# Changing a minibinder against a Nonomuraea DUF1579 protein

The target is a DUF1579 domain-containing protein from Nonomuraea, possibly just one domain of it. Its site combines nonpolar strand residues with loops bearing acidic side chains.

Target sequence: MHAGDEFTPPRPDPALRRLDFLVGTWSLTGQFDSTGETGAELRGTATFRWLPGGFFLVHHWSRTFHLDGHLVQDIGYEFYDYIPETDAYRSHFFTNLGGYDETGNKYLGHFDGPELVLIGPVRTTSRPHPDGTITQHTDLPAGPGQWIPWLHTQLHRTG

The starting minibinder has 92 residues: MPRLIRIEIHIRLRKRVKNPVENIILLSERSPHGRRFLILVIPATDEAIEYNLARLRPATRRAVRLAIDEALERAEREDDVVLRRTYEVPDD

Folding the sequences together gives this model.
Amino acid sequence: MHAGDEFTPPRPDPALRRLDFLVGTWSLTGQFDSTGETGAELRGTATFRWLPGGFFLVHHWSRTFHLDGHLVQDIGYEFYDYIPETDAYRSHFFTNLGGYDETGNKYLGHFDGPELVLIGPVRTTSRPHPDGTITQHTDLPAGPGQWIPWLHTQLHRTG
Amino acid sequence: MPRLIRIEIHIRLRKRVKNPVENIILLSERSPHGRRFLILVIPATDEAIEYNLARLRPATRRAVRLAIDEALERAEREDDVVLRRTYEVPDD
Repeated sequence: MHAGDEFTPPRPDPALRRLDFLVGTWSLTGQFDSTGETGAELRGTATFRWLPGGFFLVHHWSRTFHLDGHLVQDIGYEFYDYIPETDAYRSHFFTNLGGYDETGNKYLGHFDGPELVLIGPVRTTSRPHPDGTITQHTDLPAGPGQWIPWLHTQLHRTG
Repeated sequence: MPRLIRIEIHIRLRKRVKNPVENIILLSERSPHGRRFLILVIPATDEAIEYNLARLRPATRRAVRLAIDEALERAEREDDVVLRRTYEVPDD
């Protein structure tokens, strides 16, 4: 008997739809919370698009800023997925600047109400707003459970 | 032969600032093969430095510690310390 099992293609977990607010093309502006960088600001563009199949949200960015007198051009890709076993979002990122350290280039995330909180080399909190913008806050690790505000960014949809 | 990598360390310490993120340590590593360019922003408080240094591999940690010690020594005499150092360390 060759009534073989039909292959049912896997479907992405419905929890991934919570990331839909990110989808689109964006312009970025940001300001460092440090007062030591006179005129310092972040500018750039980003896209978030679902990879065919719907299992991975692909974030591509190109941004430029000065960090304490050093010009930084940061161009990269980040792939979001979802871990049902722990009810956690996850991302891996790759940038022209390389990696952070031995801990790897990844984030684990969860929603706190409407806010997506990603924790990895830094902590980034993203909040959608009714006017269609997204605000992000990036905090630096200062100890176990301790964070210091560092950067805030606004995303304005352009497509 | 042990492989060496180049790290570049930039430290800015400002006297009399209340906000710890205004005293920062920027660390970058460069490899001849482009292995990575690391930008690590560390608030220059004792707690943040120790926490973030523990995340670095040992050779990098030692180099960063040397740079921090020199910057702190200069900060006893200068209001605005900017220190740049380049080290070649083992890629271990």

Its strands meet the target around L67, D68, L97 and L140, while its first helix lies along target P141 to P144. All structures and binding outcomes here are computer predictions, not measurements. Each mutant is made from the running best and compared with it.

## V41→K, A48→V, Y51→S and L56→N

Problem: Do these changes leave predicted binding unchanged?

Solution: No, it falls sharply, and no reliable pose emerges. Originally, binder strand residue V41 rests on target L67, L140 and W150, helix residues A48 and Y51 cover the stretch around target A142, and loop residue L56 has no lasting contact. No single change can be blamed.

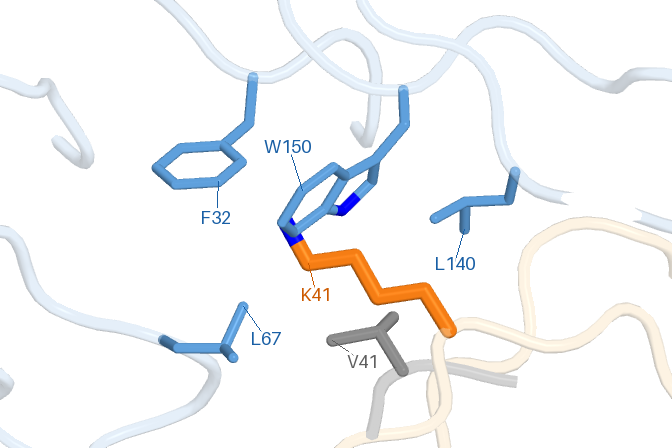
V41→K on the earlier pose near target F32, L67, L140 and W150, with the old side chain gray, the new one orange and target residues blue. These views use one predicted model apiece and draw its polar contacts as dashes; the description keeps to bonds found in a majority of the models.

## A48→P

Problem: Does A48→P sacrifice predicted binding strength?

Solution: Yes, heavily, with no dependable pose. The binder's A48 sits against target A142. Proline lacks the backbone NH used in helical hydrogen bonds, so it may distort the first helix.

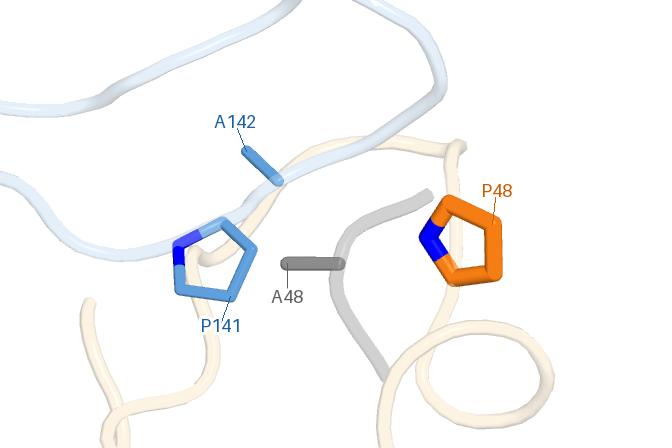
A48→P on the earlier pose, beside target P141 and A142.

## N52→M

Problem: Classify predicted binding after N52→M as increased, decreased or unchanged.

Solution: Greatly decreased, leaving the pose uncertain. The binder's helix residue N52 hydrogen-bonds to the backbone of target P141. Methionine has no amide to do this, which probably removes an anchor.

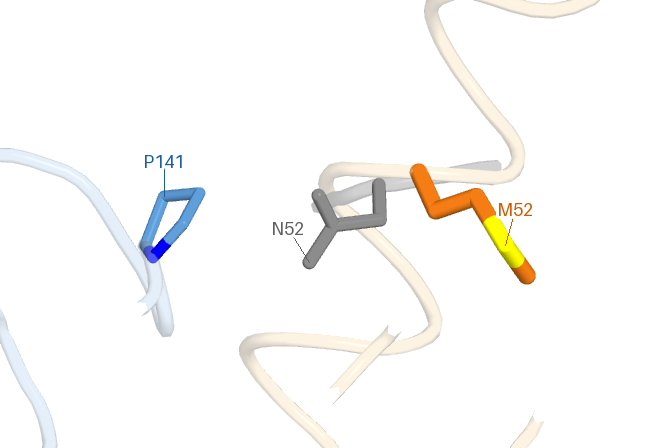
N52→M on the earlier pose, beside target P141.

## E22→F

Problem: Is the E22→F mutant predicted to bind better or worse than the running best?

Solution: Far better, and it becomes the running best. In the binder's second strand, E22 touches target S34 and hydrogen-bonds to T35, whereas F22 has no consistent target contact. Binder E8 gains a hydrogen bond to target H70, N19 replaces P20 against target I148, and H10 and R12 lose some contact with target D68. The benefit may be indirect, since phenylalanine suits strands, but the contacts do not settle it.

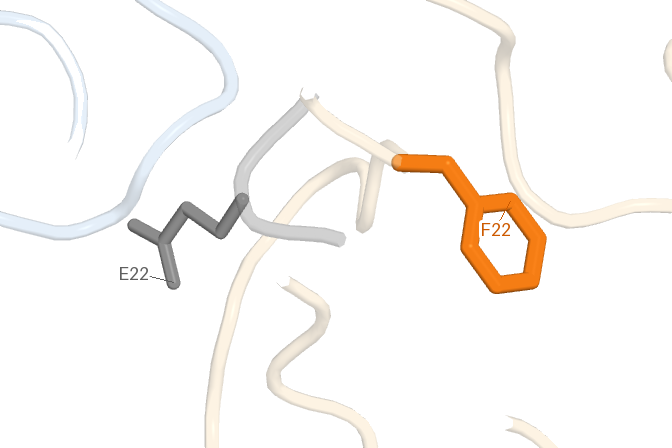
E22→F, with the old binder placed on the new pose.

## R57→E

Problem: Does R57→E leave predicted binding unchanged?

Solution: Yes, about unchanged, and R57 stays. This binder loop position keeps its backbone hydrogen bond to target E102 but stops packing against it, and binder T60 lets go of E102 too. These lost contacts apparently matter little.

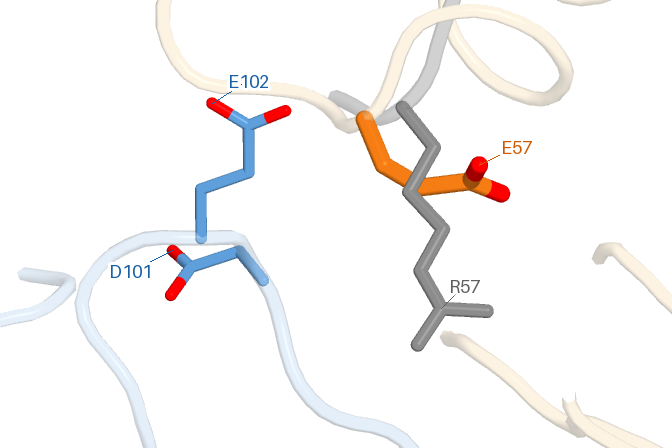
R57→E near target D101 and E102.

## P43→Y

Problem: Does P43→Y sacrifice predicted binding strength?

Solution: Yes, severely, and no convincing pose is found. In the binder's third strand, P43 nestles against target L140 and I148. Tyrosine may be too bulky here, or may loosen a backbone that proline holds in shape.

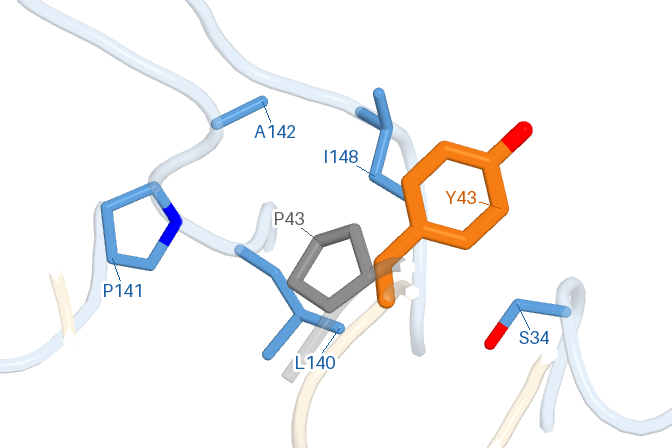
P43→Y on the earlier pose, near target L140, A142 and I148.

## N23→I

Problem: Classify the predicted effect of N23→I on binding.

Solution: Greatly decreased. Binder strand residue N23 touches target L67 and hydrogen-bonds to D68, while isoleucine holds neither. The pose moves, bringing binder F22 onto target L140 and breaking contacts with H70 and I148. The polar amide may help align the strand.

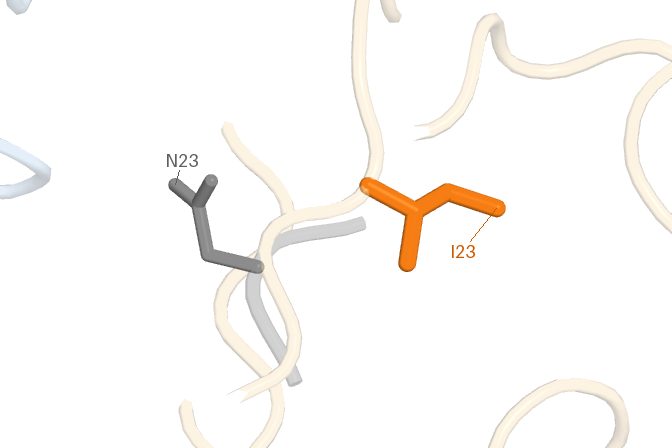
N23→I, with the old binder placed on the new pose.

## Y51→N

Problem: Is the Y51→N mutant expected to bind better or worse?

Solution: Far worse, without a trustworthy pose. The binder's Y51 lies across target P141, G143 and P144. Aromatic rings pack well on proline and glycine, and small, polar asparagine probably cannot cover this surface.

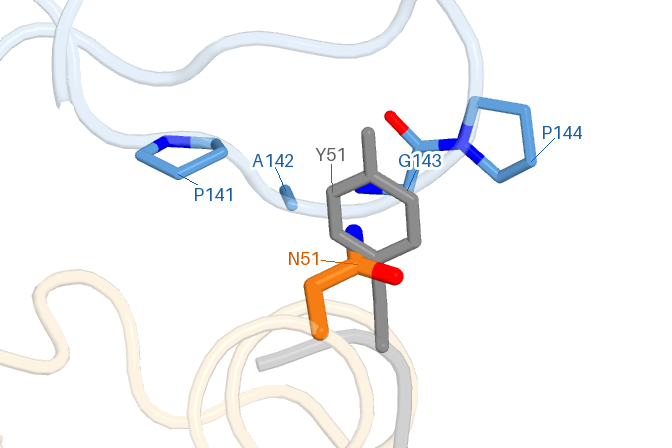
Y51→N on the earlier pose, beside target P141 to P144.

## Y51→L

Problem: Does Y51→L leave predicted binding unchanged?

Solution: No, it drops steeply. Leucine keeps target P141 but loses G143 and P144, and the binder shifts. Hydrophobicity alone seems insufficient without tyrosine's reach and flat face.

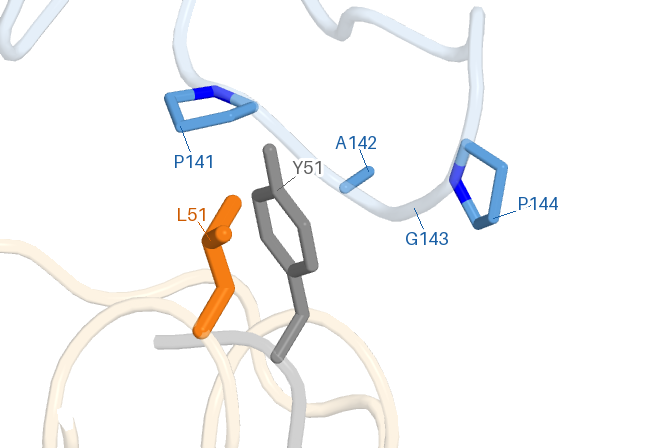
Y51→L beside target P141 to P144.

## R57→D

Problem: Does R57→D sacrifice predicted binding strength?

Solution: No, it is roughly preserved, and R57 again stays. Aspartate loses even the backbone hydrogen bond to target E102. Elsewhere, binder R12 replaces H10 against target D68, and binder E8 leaves target H70. Both acidic replacements suggest that position 57 is forgiving.

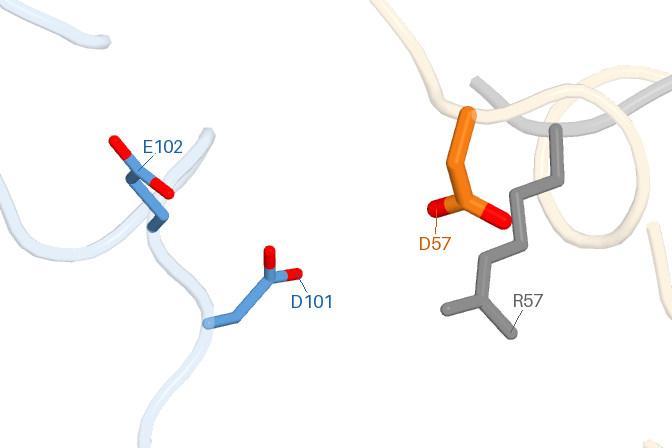
R57→D near target D101 and E102.

## R3→K

Problem: Classify the predicted effect of R3→K on binding.

Solution: Increased, making this the running best. Binder loop residue R3 only grazes target E102, and lysine keeps the charge without any stable contact. The accompanying shifts at target D68 and H70 match those of the neutral R57→D mutant, so contacts do not explain the gain.

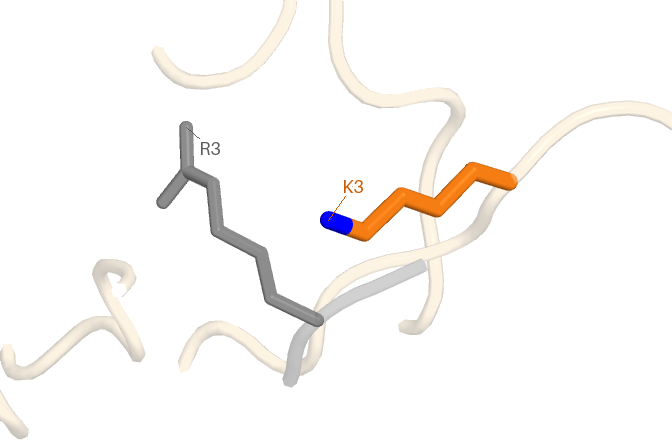
R3→K, with the old binder placed on the new pose.

## L38→Q

Problem: Is the L38→Q mutant predicted to bind better or worse?

Solution: Neither; it is about the same and is set aside. In the binder's third strand, L38 leans on target E102, while glutamine contacts and hydrogen-bonds to D101. Binder R36 loses its salt bridge to D101, so gain and loss may cancel.

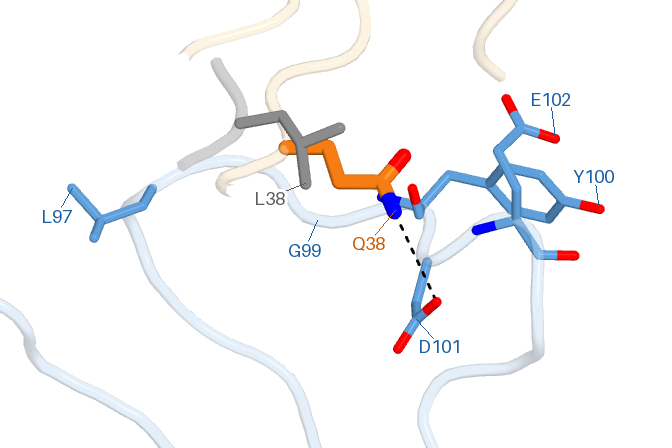
L38→Q near target Y100, D101 and E102.

## N23→L, L38→H, P43→K and Y51→M

Problem: Do these changes leave predicted binding unchanged?

Solution: No, it falls a long way, with no reliable pose. Beforehand, binder N23 meets target L67, L38 meets E102, P43 meets L140, A142 and I148, and Y51 spans P141 to P144. Positions 23, 43 and 51 have each proved sensitive, but their shares of this loss cannot be separated.

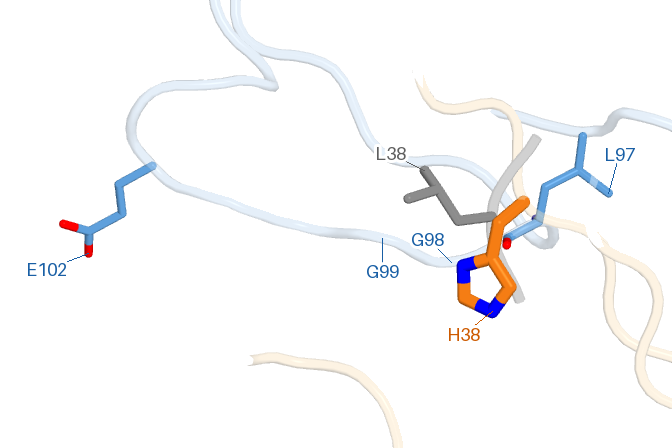
L38→H near target L97, G98, G99 and E102.

## V21→I

Problem: Does V21→I sacrifice predicted binding strength?

Solution: No, it holds about level, and the change is set aside. Binder strand residue V21 brushes target S34, L140 and I148, and isoleucine brushes L140, I148 and W150. The extra carbon seems to add little while contact stays so light.

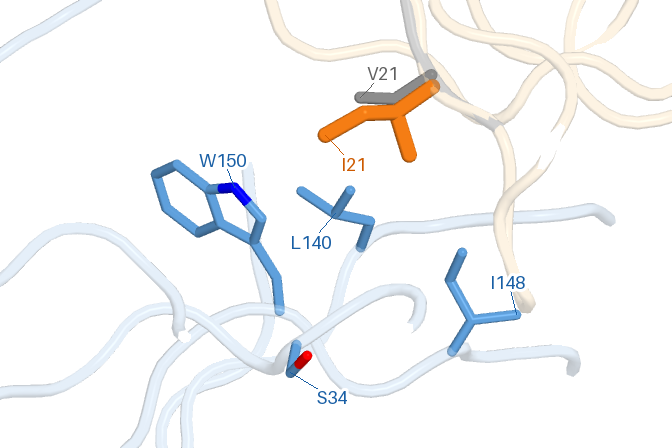
V21→I near target S34, L140, I148 and W150.

## I39→V

Problem: Classify the predicted effect of I39→V on binding.

Solution: Essentially unchanged, so I39 remains. This binder strand residue presses on target L67, which the shorter valine scarcely reaches, while binder H10 gains contact with target D68. Snug packing at position 39 appears dispensable.

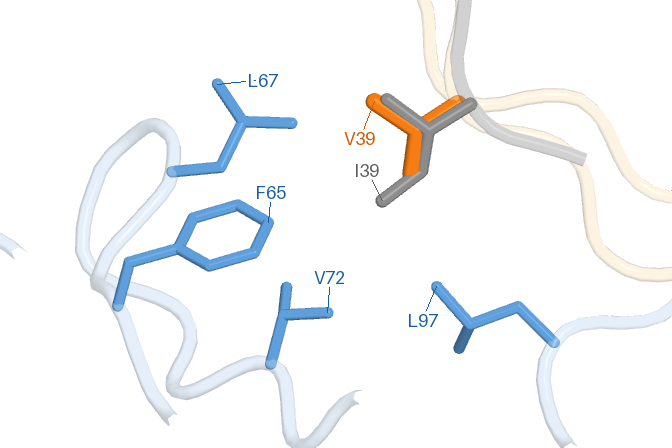
I39→V near target F65, L67, V72 and L97.

## Y51→T

Problem: Is the Y51→T mutant expected to bind better or worse?

Solution: Worse. Threonine makes no lasting contact with target P141, G143 or P144, and the salt bridge from binder R36 to target D101 disappears. This again points to the ring's value, though contacts do not show why the loss is milder than with leucine.

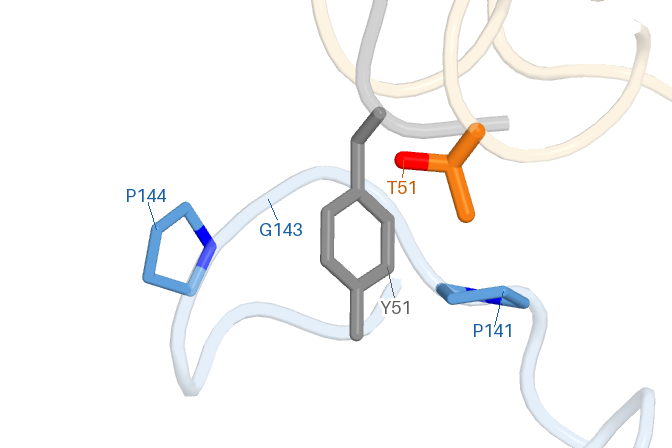
Y51→T beside target P141, G143 and P144.

## R14→Y, V21→I, L38→Q and V41→R

Problem: Do these changes leave predicted binding unchanged?

Solution: No, it goes up, and all four enter the running best. All lie in binder strands. Position 14 trades a glancing contact with target G36 for one with T38, and I21 now settles on target L140. Q38 spreads over target G99, Y100 and E102, hydrogen-bonding to the E102 backbone. R41 keeps valine's contacts with target L140 and W150, plausibly through its long hydrocarbon stem. Binder H10 also gains a hydrogen bond to target D68, and R57 a salt bridge to target E102.

V21→I and L38→Q are each neutral alone, so the gain may come from the other changes or from the combination.

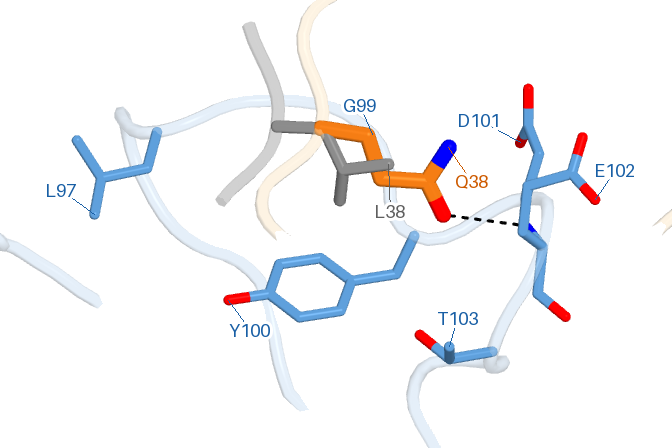
L38→Q near target G99, Y100, D101 and E102.

## N19→H, A48→E, Y51→S and T60→R

Problem: Do these changes sacrifice predicted binding strength?

Solution: Yes, greatly, and the pose becomes uncertain. Beforehand, binder loop residue N19 touches target I148, A48 and Y51 cover the stretch around target A142, and T60 in the second helix hydrogen-bonds to target E102. Losing Y51 is a plausible cause, but this mutant does not isolate it.

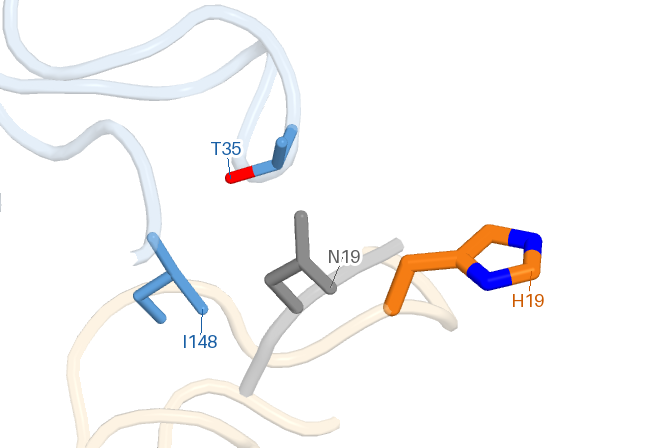
N19→H on the earlier pose, near target T35 and I148.

## The resulting design

The overall best carries R3→K, R14→Y, V21→I, E22→F, L38→Q and V41→R. It is predicted to bind far better than the start, with a confidently modelled interface.

Final sequence: MPKLIRIEIHIRLYKRVKNPIFNIILLSERSPHGRRFQILRIPATDEAIEYNLARLRPATRRAVRLAIDEALERAEREDDVVLRRTYEVPDD

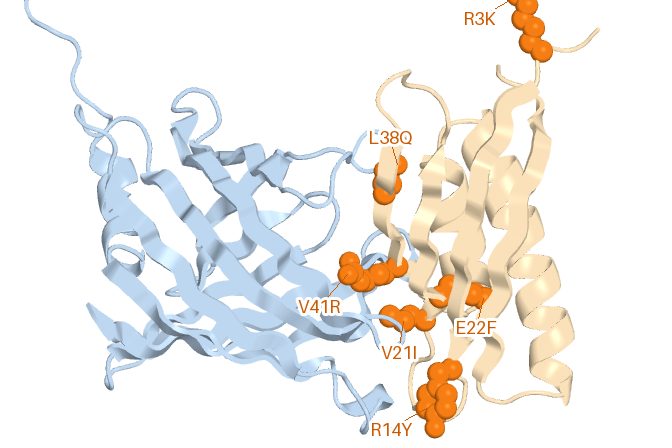
The whole final complex, with the target pale blue, the binder pale orange and side chains that differ from the start as orange spheres.

## What this target wants from a binder

The predictions favor a helix fitted closely to target P141 through P144, with small A48 against A142, aromatic Y51 over the prolines and glycine, and the N52 amide bonded to the P141 backbone. Nearby, target L140, I148 and W150 are met by compact P43 and by side chains offering hydrocarbon surface at binder positions 21 and 41.

The modelled acidic patches take polar partners: binder H10 and R12 at target D68, R36 at D101, and Q38, R57 and T60 at E102. Positions 38, 39 and 57 tolerate the single changes tried. The predictions also favor F22 and K3, although neither holds a steady target contact.

They argue against proline at 48, methionine at 52, tyrosine at 43, isoleucine at 23, and giving up the aromatic ring at 51.